Substitutions in a minibinder against an SCP2 domain-containing protein

Our target was an SCP2 domain-containing protein from Actinomycetes, with this sequence: MTVGPLFPPERLAALRSGDLADVRAALAGLPRAELAAWLATSEGEAVLRTVFERMPERYTGGPMDGQQTARWVVEREPAETLAYDLVLTEDNCEVRRTGTSGEPTVTLTLDAVSFVEMASAAAQGMDLLLQGRLQIQGDVHLAVRMESLFGLAAPGEPG

The minibinder we started from was this: QRMTIKEKLREILRENFRNPDDVDKEDIKEVIRRLPKDFGDPYVKYLEVLVDKYGFKAFLEALQ

A model of the two together, with the target as the first chain:
Amino acid sequence: MTVGPLFPPERLAALRSGDLADVRAALAGLPRAELAAWLATSEGEAVLRTVFERMPERYTGGPMDGQQTARWVVEREPAETLAYDLVLTEDNCEVRRTGTSGEPTVTLTLDAVSFVEMASAAAQGMDLLLQGRLQIQGDVHLAVRMESLFGLAAPGEPG
Amino acid sequence: QRMTIKEKLREILRENFRNPDDVDKEDIKEVIRRLPKDFGDPYVKYLEVLVDKYGFKAFLEALQ
């Protein structure tokens, strides 16, 4: 019984839900290598797409100069990179495939495991940056706000 | 092959301070600015902003 696959139906259903809390709970206990391999499959891709598509539901907002675009680039070797633009205003977030919103204000690039670790509060963006797992290009001030804007539970508490 | 940003910052910090109790925020920003240009130039501004956001003590702990 306990030797079964790491992705029993209940865990898969939670991952497919796209609810960040359910996804975080479903990721608990998965070894990182197994998570990386799964996130490179079409099933893992669908979960990543769903997580992004539900980001507007988690957007808390905050002071912002007009409209800003945060481009997220999620690397999944050997699978194709997944990229989304989050289009942000003070009180609204829209999710679009990359390239439909013009030049981004900031681009954040990281592997899929690092992305889900941030979403599950298992890793902070600062730690990922220092380890070379997160790359930021563009407006760094917007980049450091991403965790607080989406309630991604930064342990240091946005301040 | 190449040191991470974390490892390089730890090296610079050790070379310039022997007692961590003597390190303040401006000291940490100076350590960040000493990153070799071909290694850390794209990240200097980002790291300084992170120090301001999370505080220098949290940054020092992240370098452990």

All the structures and outcomes here were computed, so they describe how good an interface is predicted to be, and none was checked by experiment.

In the first round, the binder received two substitutions, I5F and V49N, and it ranked worse than the starting design. Ile5, in the binder's first helix, had rested against Leu130 of the target. Val49, in the third helix, had lain against the target's Val140, His141 and Val144. The variant could not be placed on the target with confidence, so we had no new contacts to read. A bulkier ring at one site or a polar amide at the other might have spoiled a nonpolar fit, but the pair did not tell us which. The starting design remained the running best.

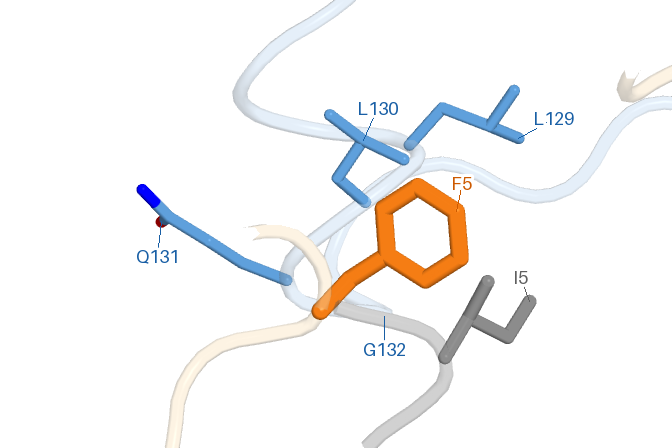
I5F near target Leu129, Leu130, Gln131 and Gly132, with the variant laid onto the earlier design's pose, the old side chain gray, the new one orange and the target's residues blue. Throughout, dashed lines are the polar contacts of just the one model drawn; the description keeps to bonds found in a majority of the models.

Round two tried V49W alone, which also scored below the starting design. Again there was no reliable model of the complex. Tryptophan is largely hydrophobic, but it is far bigger than valine, and the space beside the target's Val140, His141 and Val144 may suit only a compact side chain. We kept the valine.

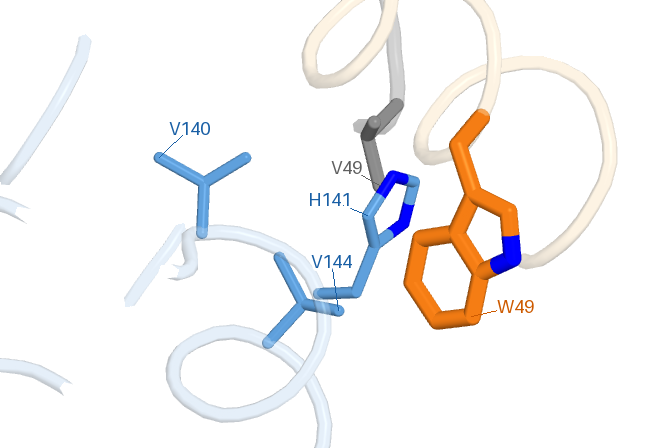
V49W beside target Val140, His141 and Val144.

With L63F, in the binder's fourth helix, predicted affinity fell. Leu63 had been one of several binder residues gathered around the target's Leu130, and with phenylalanine there the binding position became uncertain. A rigid ring may have been hard to accommodate among those neighbors, and the substitution was dropped.

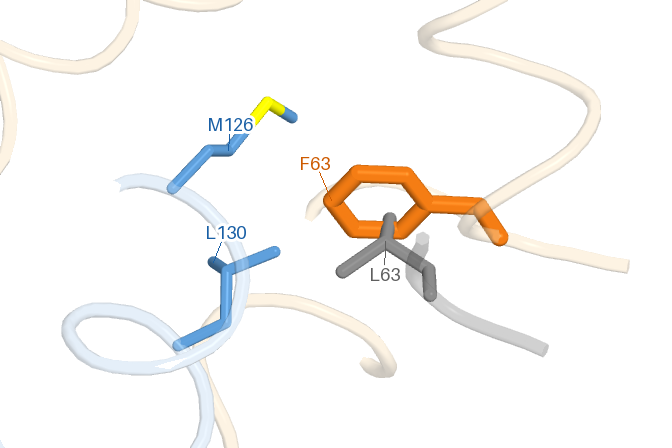
L63F with target Met126 and Leu130.

Round four made L50Y, in the third helix, and predicted affinity rose. Leu50 had touched the target's Met126 and Val144, whereas Tyr50 in this model leaned on Met126 alone. The surroundings shifted as well. The binder's Tyr46 picked up Met126 and its Leu47 picked up Leu130. Meanwhile its Lys53 gave up both its packing and its backbone hydrogen bond with Val144, and its Phe59 left Leu130. Aromatic rings often sit well against methionine's flexible, sulfur-containing side chain, so a better fit around Met126 plausibly outweighed those losses. The L50Y design became the running best.

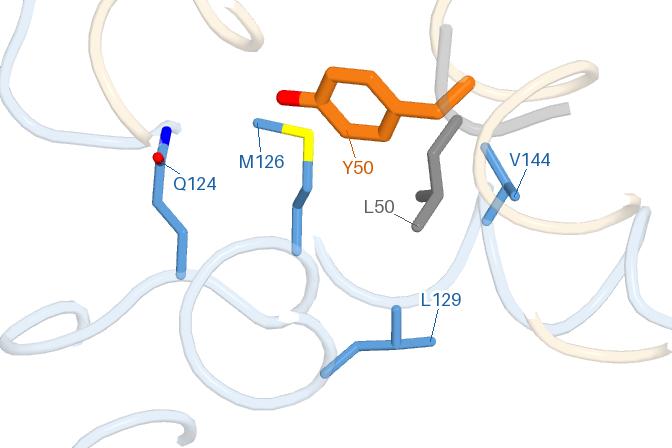
L50Y among target Gln124, Met126, Leu129 and Val144.

Next came V49E, which ranked worse than the running best. Like the valine, Glu49 lay against the target's His141 and Val144, and it added a hydrogen bond to His141. So why did it lose? A carboxylate is costly to pull away from water, and one hydrogen bond may not have repaid that cost next to a nonpolar surface. Together with the earlier rounds, this suggested that position 49 preferred something both small and hydrophobic, and Val49 stayed.

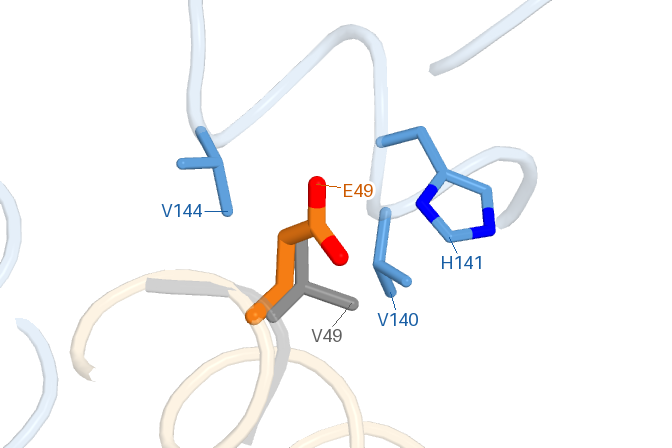
V49E facing target Val140, His141 and Val144.

In round six, D21E left predicted affinity about the same. This residue sat in a binder loop, and neither aspartate nor glutamate made lasting contact with the target. Keeping the charge while adding one methylene, away from the interface, evidently mattered little. The running best did not change.

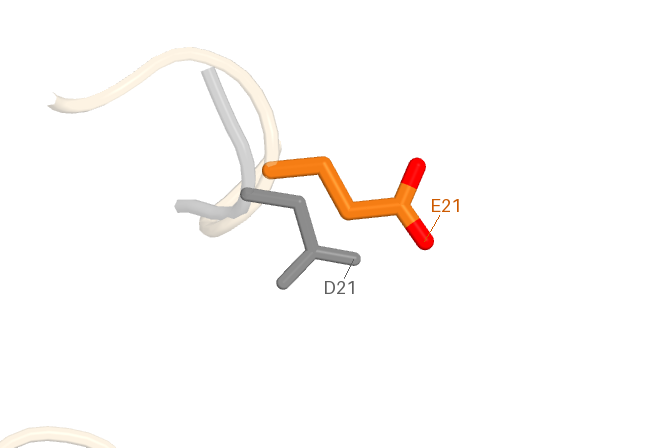
D21E, with no target residue close enough to be drawn.

The substitution L47F, in the third helix, scored far below the running best. Leu47 had nestled against the target's Met126, Leu129 and Leu130, in the middle of the hydrophobic patch, and the phenylalanine variant had no dependable placement. Leucine probably already filled that space, leaving little room for a ring. Notice that an aromatic had helped just one helical turn away, at position 50. We kept Leu47.

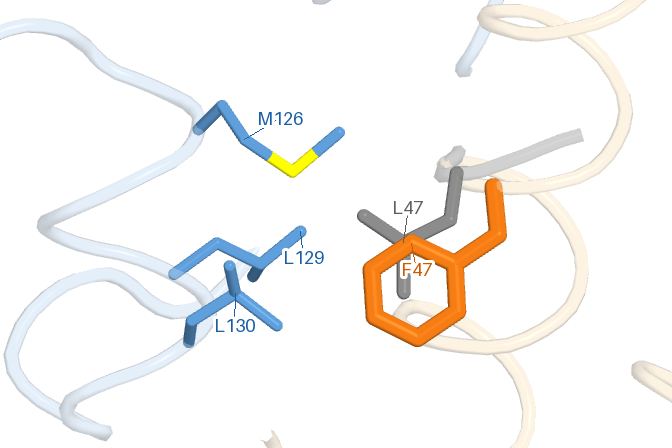
L47F with target Met126, Leu129 and Leu130.

Round eight brought I5Y, and predicted affinity decreased sharply. Where Ile5 had met the target's Leu130, the tyrosine variant gave no trustworthy arrangement of the two chains. This time position 5 had been changed on its own, so we could infer that it took poorly to a large aromatic side chain, in keeping with the first round. Ile5 was retained.

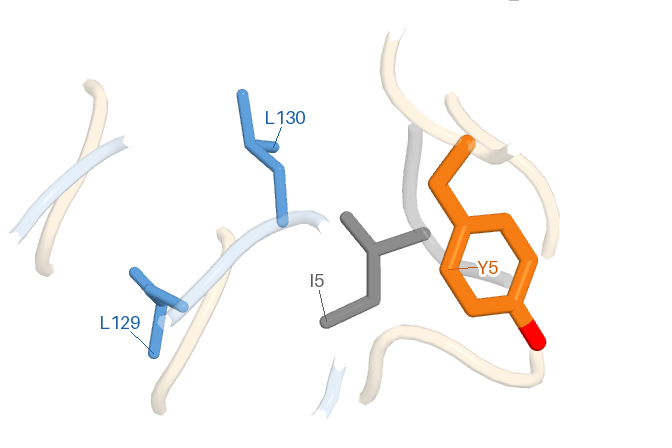
I5Y next to target Leu129 and Leu130.

With L9I, in the first helix, the design ranked far worse. Leu9 had only grazed the target's Leu130, and Ile9 did the same, so the contacts did not explain the drop. Isoleucine branches closer to the backbone and is somewhat less at home in a helix, which may have disturbed the binder's own packing. The substitution was not kept.

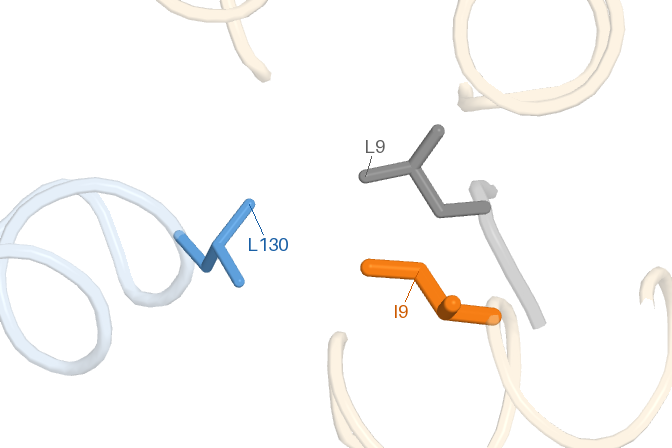
L9I near target Leu130.

Round ten combined L9I with Y46L, and the pair scored far below the running best. The binder's Tyr46, in the third helix, had spread across the target's Met126, Leu129, Ile136, Val140, Ala143 and Val144. The double variant could not be positioned reliably. It was tempting to blame the missing ring, but L9I had already caused a large drop alone, so we learned little about position 46. The running best still carried only L50Y.

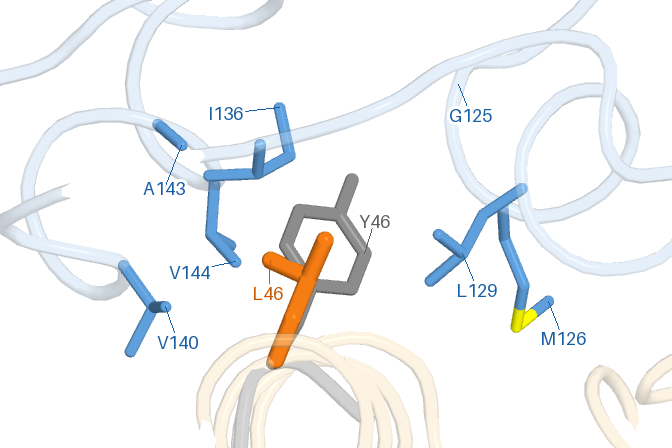
Y46L with target Gly125, Met126, Leu129, Ile136, Val140, Ala143 and Val144.

In round eleven, A62I in the fourth helix increased predicted affinity. Ala62 had only just reached the target's Met126, Asp127 and Leu130, while the larger Ile62 settled against Met126 and Asp127. Elsewhere, the binder's Lys6 gained a salt bridge to Asp127, and its Tyr54 gained a hydrogen bond to the backbone of Val144. Less favorably, its Lys53 came near the target's Arg145, another positive charge. The likely lesson was that alanine had left a gap, and filling it helped seat the binder more broadly. A62I joined L50Y in the running best.

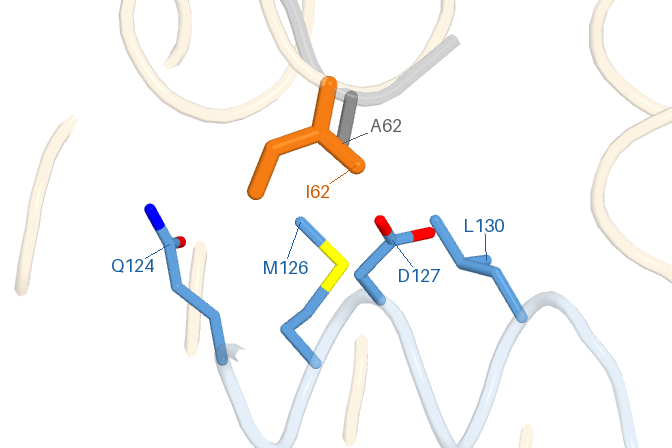
A62I beside target Gln124, Met126, Asp127 and Leu130.

Then came K6R, in the first helix, and predicted affinity fell steeply. Arg6 kept the lysine's packing against the target's Leu130, along with the hydrogen bond between their backbones. But the salt bridge to Asp127 disappeared, and the binder's Leu47 lost touch with Leu130. Arginine has the same charge as lysine, yet its longer reach and broad, flat tip apparently did not fit the geometry here. Lys6 remained.

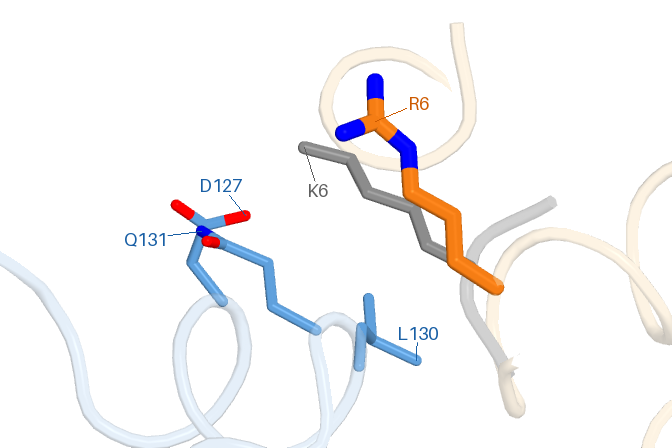
K6R with target Asp127, Leu130 and Gln131.

Round thirteen tried D52E, in the third helix, which ranked far worse than the running best. Neither side chain had a persistent contact with the target, so the interface offered no explanation. The same chemical change had been harmless at position 21, a reminder that a residue off the interface is not automatically free to vary. We kept Asp52.

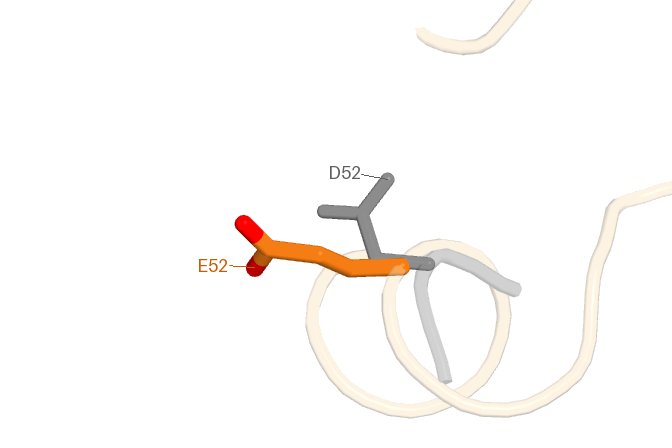
D52E, with no target residue within drawing range.

For I5Q, the score was far below that of the running best. Ile5 had both rested on the target's Leu130 and shared a backbone hydrogen bond with it, and with glutamine the complex could no longer be modelled with confidence. A polar amide is a poor partner for leucine. Taken with the aromatic variants, this pointed to a need for a medium-sized aliphatic side chain, and the isoleucine stayed.

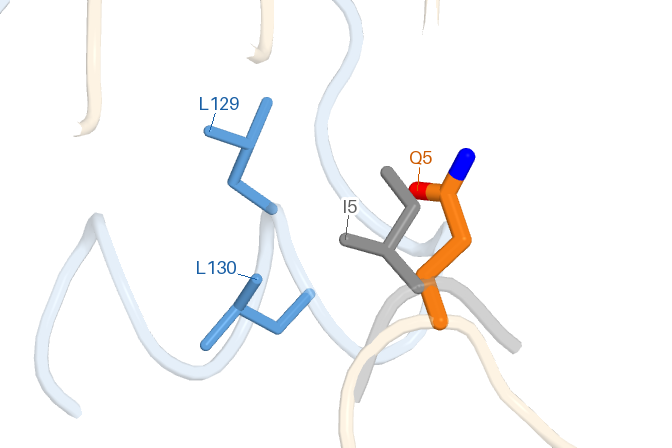
I5Q by target Leu129 and Leu130.

In round fifteen, P42T near the start of the third helix ranked better. Pro42 had merely brushed the target's Ile136 and Val140, whereas Thr42 made firm contact with Ile136, on a strand of the target. Threonine offers a methyl group for such a contact, and replacing proline also frees the backbone, so either effect could have helped. The running best now held L50Y, A62I and P42T.

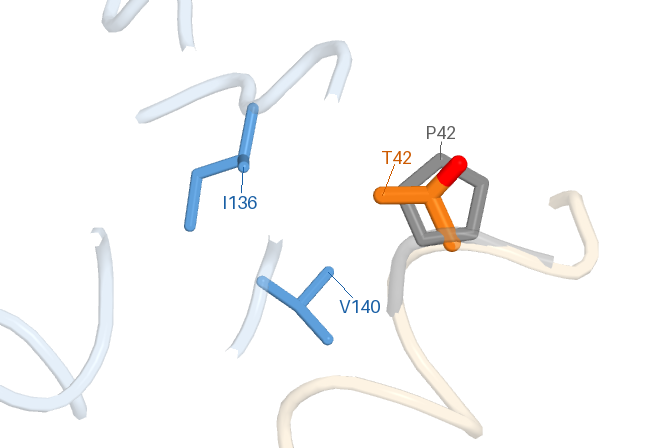
P42T near target Ile136 and Val140.

Round sixteen paired Y46L with I62S, and predicted affinity decreased. Leu46 held on to the target's Leu129, Ile136, Val140 and Val144, but no longer reached Met126 or Ala143. Ser62 traded the isoleucine's packing against Gln124, Met126 and Asp127 for a hydrogen bond to Asp127. The binder's Tyr43 gained a hydrogen bond to the backbone of Ile136, but the Lys6 salt bridge went, as did the contacts of Thr42 with Ile136 and of Leu47 with Leu129. Shrinking position 62 plausibly reopened the gap that isoleucine had filled, though we could not separate the two substitutions. Neither was carried forward.

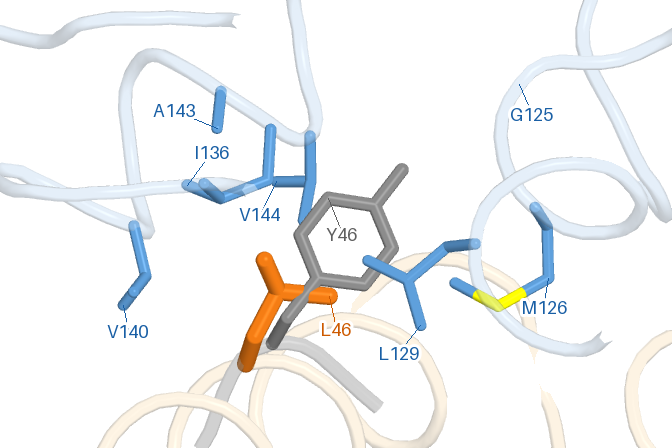
Y46L amid target Gly125, Met126, Leu129, Ile136, Val140, Ala143 and Val144.

Round seventeen paired Y46A with A58T, and the design scored above the running best. Of the broad surface that Tyr46 had covered, Ala46 touched only the target's Val140. In the fourth helix, Ala58 had rested against the target's Pro155, while Thr58 had no regular partner on the target. Both sites lost contacts, then, and the contacts did not account for the gain. Perhaps a small residue at position 46 let the helix sit more comfortably, but neither substitution was tested alone. We could say that the tyrosine was dispensable in this setting, and both substitutions entered the running best.

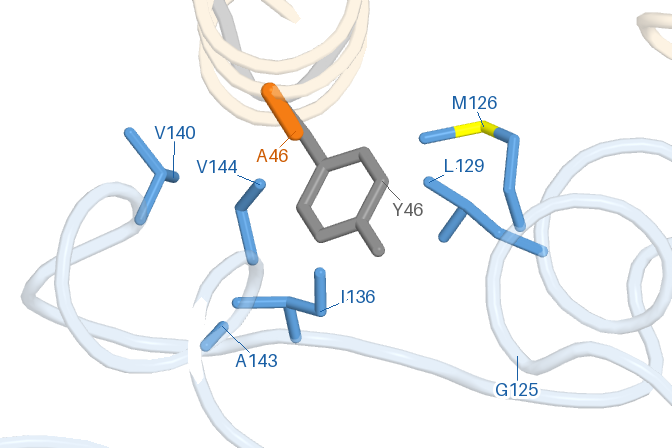
Y46A with target Gly125, Met126, Leu129, Ile136, Val140, Ala143 and Val144.

In round eighteen, K53R in the third helix made predicted affinity fall a long way. Lys53 had been close to the target's Arg145. Arg53 kept that unfavorable pairing of charges and now pressed against Arg145 and Val144, with a hydrogen bond to Ser148. The binder's Tyr43 gained a hydrogen bond to the backbone of Leu134, and its Tyr50 reached Gly125 and Leu129, but its Thr4 left Gln131 and its Leu47 left Met126. The new contacts may not have made up for crowding two positive groups together and loosening the central patch. We kept Lys53.

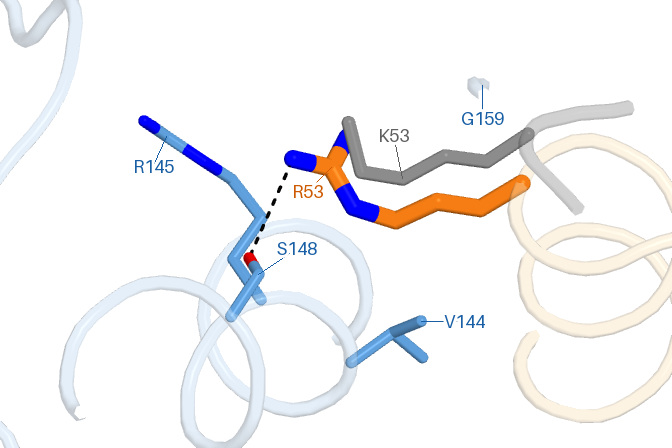
K53R with target Val144, Arg145, Ser148 and Gly159.

The best design overall was therefore the one from round seventeen, carrying P42T, Y46A, L50Y, A58T and A62I. It ranked far better than the starting design, and its interface was predicted with confidence.

Its sequence was: QRMTIKEKLREILRENFRNPDDVDKEDIKEVIRRLPKDFGDTYVKALEVYVDKYGFKTFLEILQ

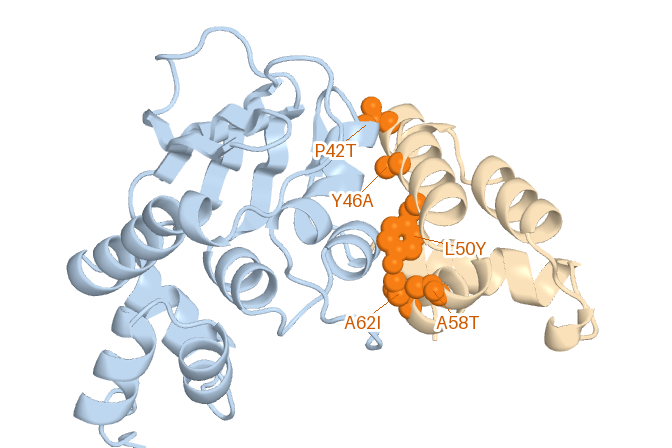
The whole final complex, with the target pale blue, the binder pale orange and the side chains that differ from the start shown as orange spheres.

So what did this target want from a binder? Above all, the predictions favored a well-fitted hydrophobic cover for the target's Met126, Leu129 and Leu130. On the binder, that meant aliphatic side chains at Ile5, Leu47 and Ile62 and a ring at Tyr50 against Met126, supported by Tyr43 and Phe59, which were never varied. Toward the target's Ile136, Val140, His141 and Val144, they favored compact residues: Thr42, Val49 and, at least alongside Thr58, Ala46. The polar anchors were the binder's Lys6, paired with Asp127, the backbone hydrogen bonds from positions 5 and 6 to Leu130, and the hydrogen bond from Tyr54 to the backbone of Val144.

The predictions went against aromatic rings at binder positions 5, 47, 49 and 63, against glutamine at 5 or glutamate at 49, and against arginine in place of Lys6 or Lys53. They also favored leaving Leu9 and Asp52 alone, although those residues made little or no contact with the target. Throughout, the fit of a side chain to its site appeared to matter more than whether it added another contact or hydrogen bond.